The starting design is a nanobody set against a ParB N-terminal domain-containing protein from Xanthomonadales, its three binding loops spread over the target's helices and neighbouring loops. Every structure and outcome here is a computed prediction, with nothing measured in a lab.

Target: MDETDSIGAERVREAPAVTSTSGYRVDLVPIDTLQLHEEHDASYALQLSRTIQSDGVLLRPVVVEEASRTLLDGHHRLVALRSLGCRVVPCILLDYEDPRITLDSWSPDRSVSRLMVLSAAAHGPLLPPKTTRHIFDPDLGEIRVDLDALLADPAPNCVTTSSI

Starting nanobody: QVQLVESGGGLVQAGGSLRLSCAASGITFSMYFMAWYRQDPGKQRALVARISPSGIIDYDDSVKGRFTISRDNAKNTVHLQMNSLKPEDTAVYYCNAEDDLYTLEYWGQGTQVTVSS

Residues are numbered sequentially along each chain, not by an antibody scheme. In the binder's CDR3 loop, Asp100 forms a salt bridge with target Lys130, while Leu101 and Tyr102 lie on hydrophobic side chains. Phe33 of CDR1 and Pro53 of CDR2 rest against target Tyr44, and the binder's Ser52 and Ser54 hydrogen-bond to target Asp41. The framework reaches the target loop carrying Trp106 and Ser107.

This design is our first template. Each mutant is built from the current template, is compared with it, and replaces it only by ranking higher.

## Branching at 101

What happens if we swap leucine 101 to isoleucine? The mutant ranks lower. Leu101 nestles against Leu48, Thr51 and Ile52 on a target helix. Isoleucine is just as greasy but branches nearer the backbone, so shape may matter here, though the mutant has no reliable pose to confirm it.

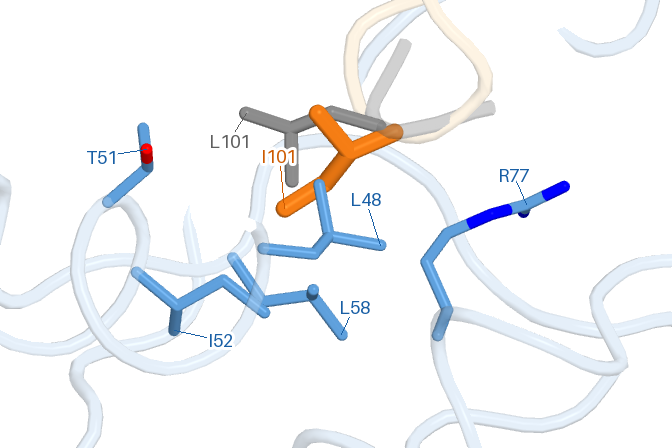
Leucine 101 to isoleucine, with the old side chain gray, the new one orange, and target residues including Leu48, Thr51 and Ile52 blue. Here and below, any dashes link polar atoms that lie close in one sampled model; only those that persist from model to model count as bonds in the text.

## A longer acid

How about aspartate 100 to glutamate, which keeps the charge? This is predicted to diminish binding sharply. Besides its salt bridge, Asp100 hydrogen-bonds to target His76 and, through its backbone, to target Tyr44 and Arg77. An extra carbon may upset that network in this template, but the mutant's placement is too uncertain to tell.

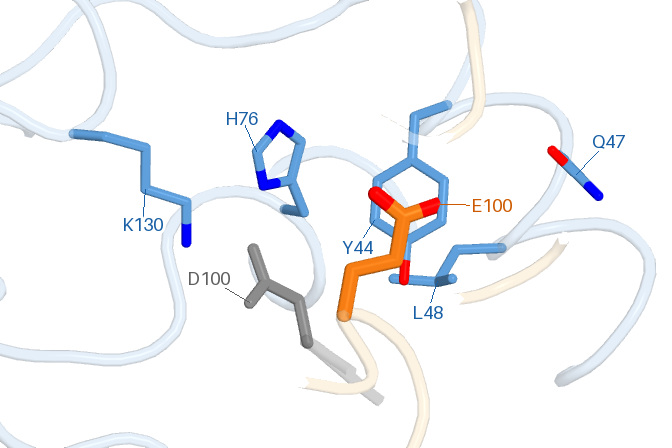
Aspartate 100 to glutamate, laid onto the template's pose near target Tyr44, His76 and Lys130.

## The ring at 102

What follows from swapping tyrosine 102 to tryptophan? The design ranks far lower. Tyr102 lies against Leu59 in a target loop. Perhaps the larger double ring cannot fit there, although no dependable pose emerges to check.

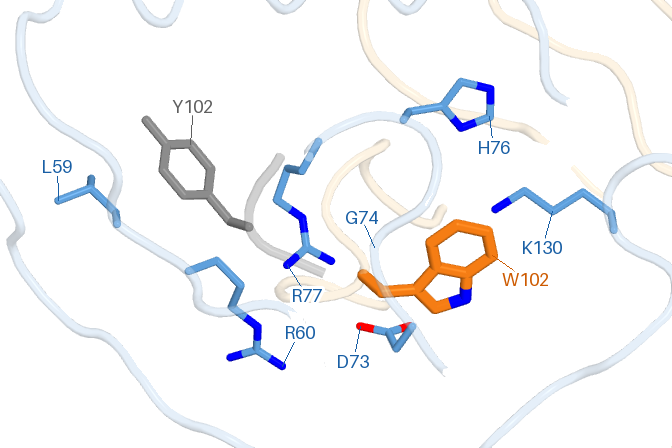
Tyrosine 102 to tryptophan, laid onto the template's pose near target Leu59 and Arg60.

## The CDR2 proline

And proline 53 to isoleucine? Predicted binding is greatly diminished. Proline both touches target Tyr44 and restricts the backbone of CDR2. Isoleucine keeps the hydrocarbon character without that restraint, a possible reason why this mutant cannot be placed with confidence.

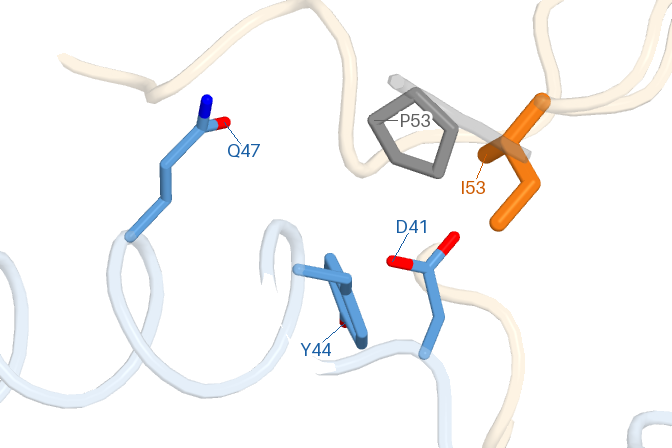
Proline 53 to isoleucine, beside target Asp41, Tyr44 and Gln47.

## One base for another

Does arginine 50 to lysine make a difference? Yes, it ranks far lower, leaving the starting design as the template. Arg50, in CDR2, lies against target Lys130 despite their like charges. Arginine's spread-out charge may tolerate that neighbour better than lysine's compact one, though the mutant's contacts are unresolved.

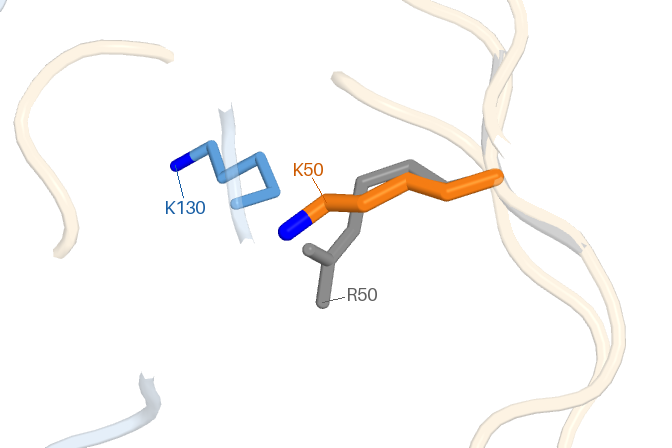
Arginine 50 to lysine, laid onto the template's pose beside target Lys130.

## Three acids at once

Suppose we combine aspartate 58 to tyrosine, glutamate 98 to aspartate and aspartate 100 to glutamate: what then? The combination is predicted to boost binding greatly and becomes the template.

In CDR2, Asp58 only grazed target Lys130, whereas Tyr58 hydrogen-bonds to target Ser107 and Asp109. In CDR3, Glu98 had no lasting contact, whereas Asp98 meets target Trp106 and forms a salt bridge with Lys130. Glu100 keeps the aspartate's polar contacts and adds packing against target His76 and Lys130. Elsewhere, the backbone of binder Ser30 gains a hydrogen bond to target Gln47, while binder Leu47 and Thr103 lose some packing.

Notice that Glu100 alone ranked far lower, so its effect seems to depend on its company. No single swap can take the credit.

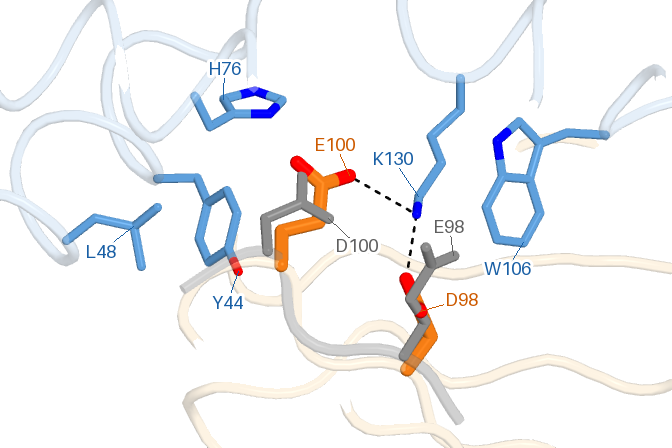
Aspartate 100 to glutamate and glutamate 98 to aspartate, near target Tyr44, His76, Trp106 and Lys130.

## The acid in between

What would you expect from aspartate 99 to glutamate? It ranks higher and is carried forward. Either CDR3 residue merely brushes target Tyr44, so the contacts do not explain the gain.

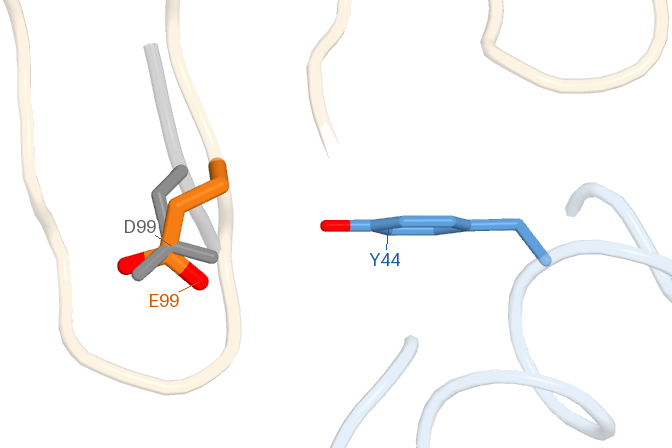
Aspartate 99 to glutamate, beside target Tyr44.

## A proline in CDR3

How do glutamate 100 to aspartate, leucine 101 to proline and tyrosine 102 to threonine fare together? They rank far lower, with no trustworthy pose. In the template, Glu100 pairs with target Lys130, Leu101 covers target Thr51 and Ile52, and Tyr102 touches target Leu59 and hydrogen-bonds to Asp55. Shorter side chains and a constrained backbone could disturb all of this, but we cannot divide the blame.

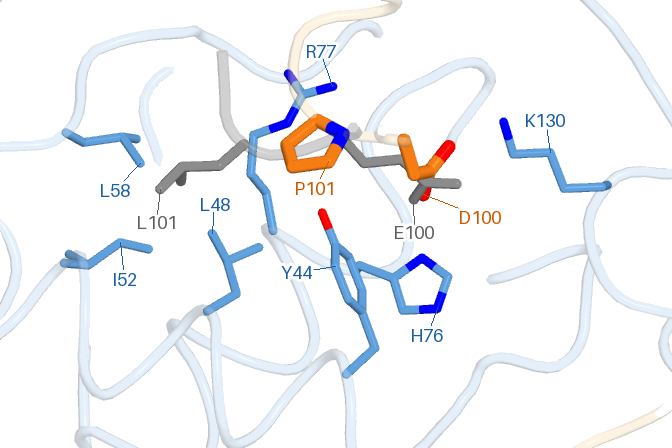
Glutamate 100 to aspartate and leucine 101 to proline, near target Tyr44, Ile52 and Lys130.

## An arginine in CDR3

What if glutamate 100 to aspartate comes instead with leucine 101 to arginine and tyrosine 102 to leucine? This set is predicted to diminish binding steeply. Asp100 forms its salt bridge with target Arg77, leaving Lys130 and His76. Arg101 lies along the target helix and pairs with its Asp55. Leu102 gives up the tyrosine's contacts for a backbone hydrogen bond to target Arg60. The new salt bridges apparently do not repay the loss of the old arrangement.

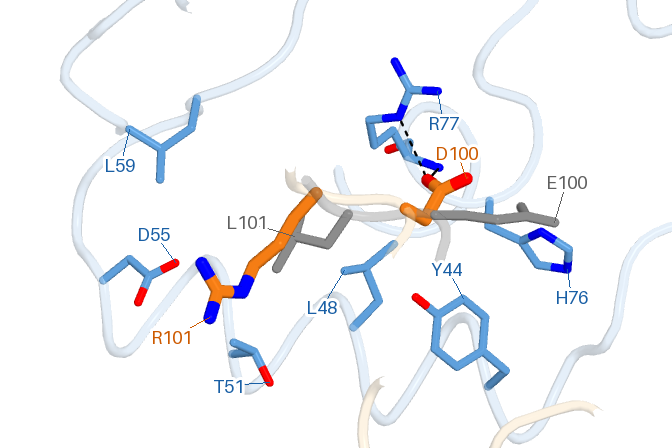
Glutamate 100 to aspartate and leucine 101 to arginine, near target Tyr44, Asp55 and Arg77.

## The ring at 33

Over in CDR1, what does phenylalanine 33 to leucine do? The mutant ranks far lower. Phe33 touches both Tyr44 and Lys130 of the target, while leucine reaches only Tyr44. Binder Asp98 also slips off target Trp106. The broad, flat ring probably fills this space as a smaller side chain cannot.

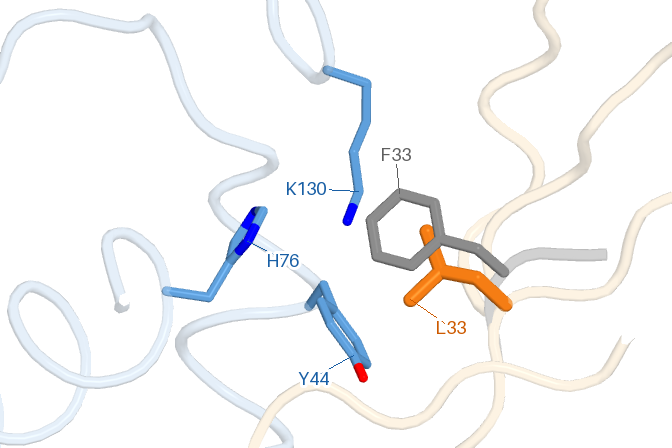
Phenylalanine 33 to leucine, among target Tyr44, His76 and Lys130.

## Position 50 revisited

How does arginine 50 to lysine behave in the present template? It is again predicted to diminish binding, though less severely. Lys50 keeps the contact with target Lys130 and adds one with Trp106, but it brings its own positive charge close to that of Lys130, suggesting repulsion. The salt bridge from binder Glu105 to target Arg133 disappears too.

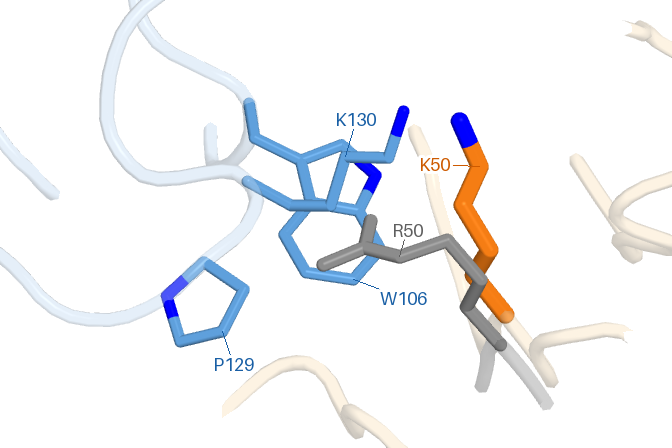
Arginine 50 to lysine, near target Trp106, Pro129 and Lys130.

## A charge at 33

With target Lys130 so near, what about phenylalanine 33 to aspartate? It ranks far lower. Asp33 does form a salt bridge with that lysine, but the ring's packing against target Tyr44 and Lys130 is gone. Taken with the leucine mutant, this suggests that the position needs aromatic surface more than a complementary charge.

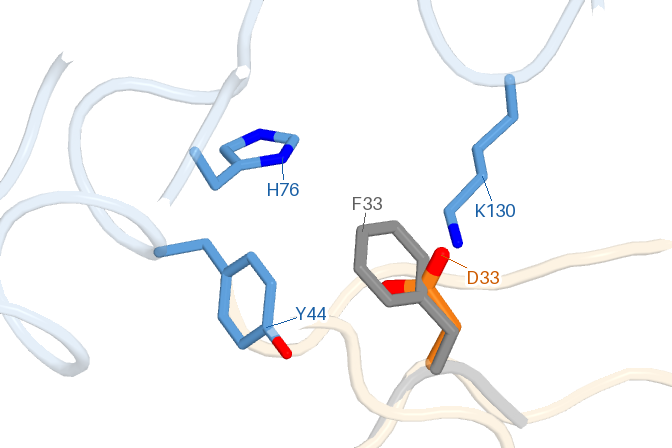
Phenylalanine 33 to aspartate, among target Tyr44, His76 and Lys130.

## Two loops together

Where do proline 53 to serine, leucine 101 to tryptophan and tyrosine 102 to phenylalanine take us? Together they greatly diminish predicted binding, and no convincing pose is found. The swaps remove the proline beside target Tyr44, add bulk where leucine met target Thr51 and Ile52, and delete the hydroxyl suited to target Asp55. Any of these could contribute.

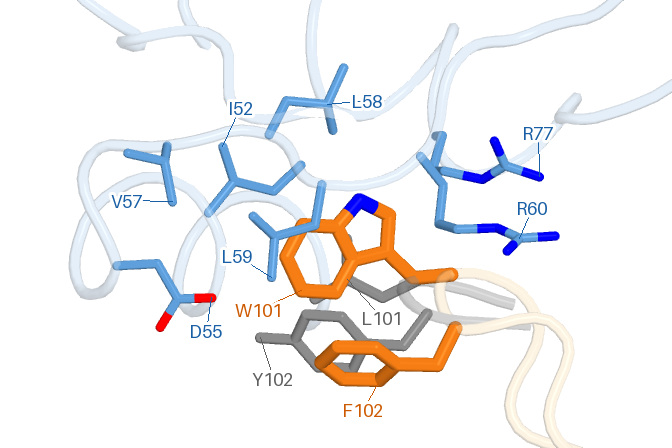
Leucine 101 to tryptophan and tyrosine 102 to phenylalanine, laid onto the template's pose near target Ile52, Asp55 and Leu59.

## A ring at 105

What comes of glutamate 105 to tyrosine, further along CDR3? The design ranks lower. Tyr105 lies against target Trp106 and Arg133 and hydrogen-bonds to the arginine, but Glu105's salt bridge to it is lost. Here, unlike at binder position 33, charge pairing seems worth more than added surface.

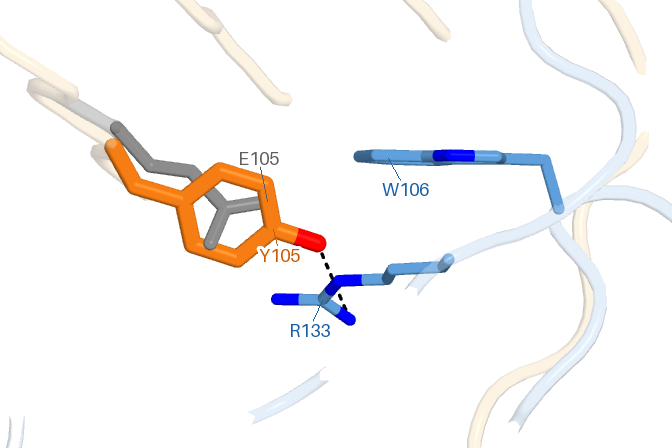
Glutamate 105 to tyrosine, beside target Trp106 and Arg133.

## The hydroxyl at 52

Which way does serine 52 to alanine go? It is predicted to boost binding, so the swap joins the template. Ser52 hydrogen-bonded to target Asp41, which alanine scarcely reaches. Meanwhile, binder Arg50 gains a hydrogen bond to the backbone of target Trp106, and binder Leu47 shifts from target Ser107 to Pro108. This resettling may outweigh the lost bond, although binder Ile56 and Glu100 lose some packing and binder Asp61 approaches the like-charged target Asp109.

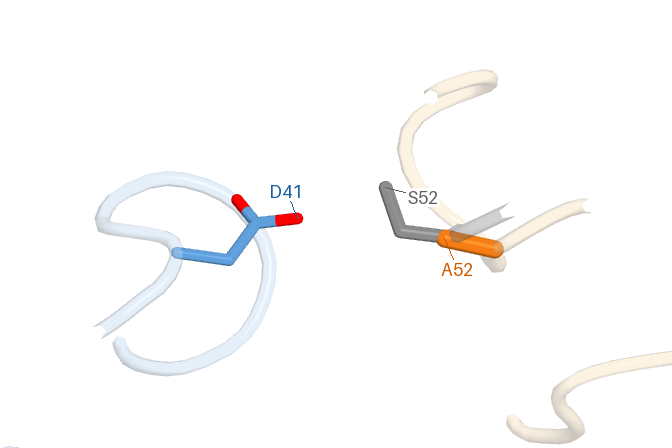
Serine 52 to alanine, beside target Asp41.

## A ring at 53

And next door, proline 53 to tyrosine? This mutant ranks lower. Proline rests on target Tyr44, whereas tyrosine, for all its size, finds no stable partner. As with isoleucine, the compact proline appears to suit this spot better.

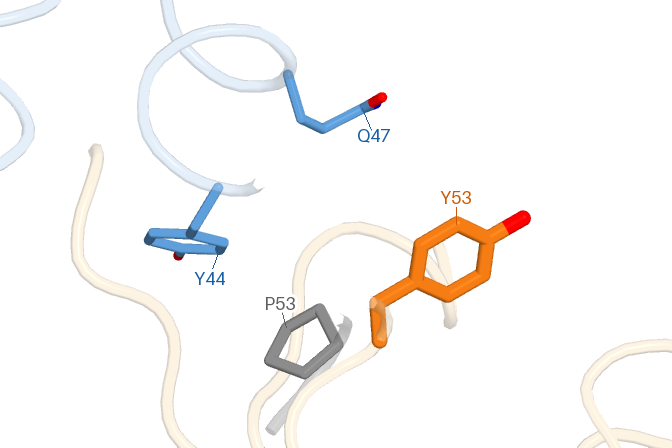
Proline 53 to tyrosine, near target Tyr44 and Gln47.

## What this target wants

The best design ranks far higher than the start, and its interface is predicted with confidence. It carries serine 52 to alanine, aspartate 58 to tyrosine, glutamate 98 to aspartate, aspartate 99 to glutamate and aspartate 100 to glutamate.

Final nanobody: QVQLVESGGGLVQAGGSLRLSCAASGITFSMYFMAWYRQDPGKQRALVARIAPSGIIYYDDSVKGRFTISRDNAKNTVHLQMNSLKPEDTAVYYCNADEELYTLEYWGQGTQVTVSS

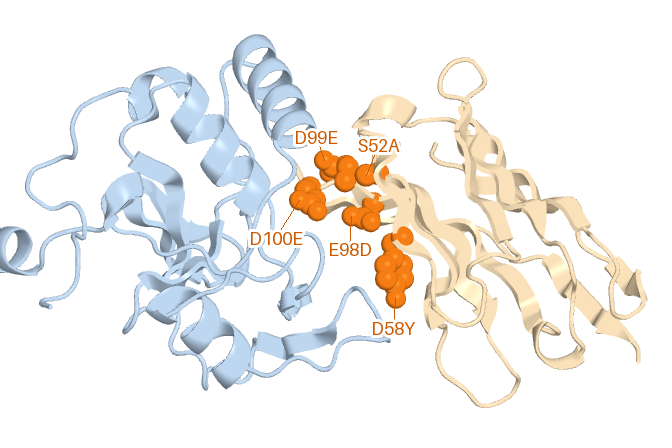
The whole final complex, with the target pale blue, the binder pale orange, and side chains that differ from the start as orange spheres.

The predictions favor a binder that surrounds target Tyr44 and Lys130, using phenylalanine at 33, arginine at 50, proline at 53 and acids at 98 and 100. The binder's Asp98 and Glu100 are supported as a set with Tyr58, which reaches target Asp109. Further along CDR3, they favor leucine at 101 against the target helix, tyrosine at 102 for target Asp55 and Leu59, and glutamate at 105 opposite target Arg133. Binder Ala52 and Glu99 are also preferred, though neither makes much direct contact.

The same predictions argue against giving up the ring at binder position 33, placing lysine at 50, replacing the proline at 53, reshaping 101 and 102, or trading the acid at 105 for a ring. They favor preserving the close fit around these positions over adding a salt bridge or hydrogen bond at its expense.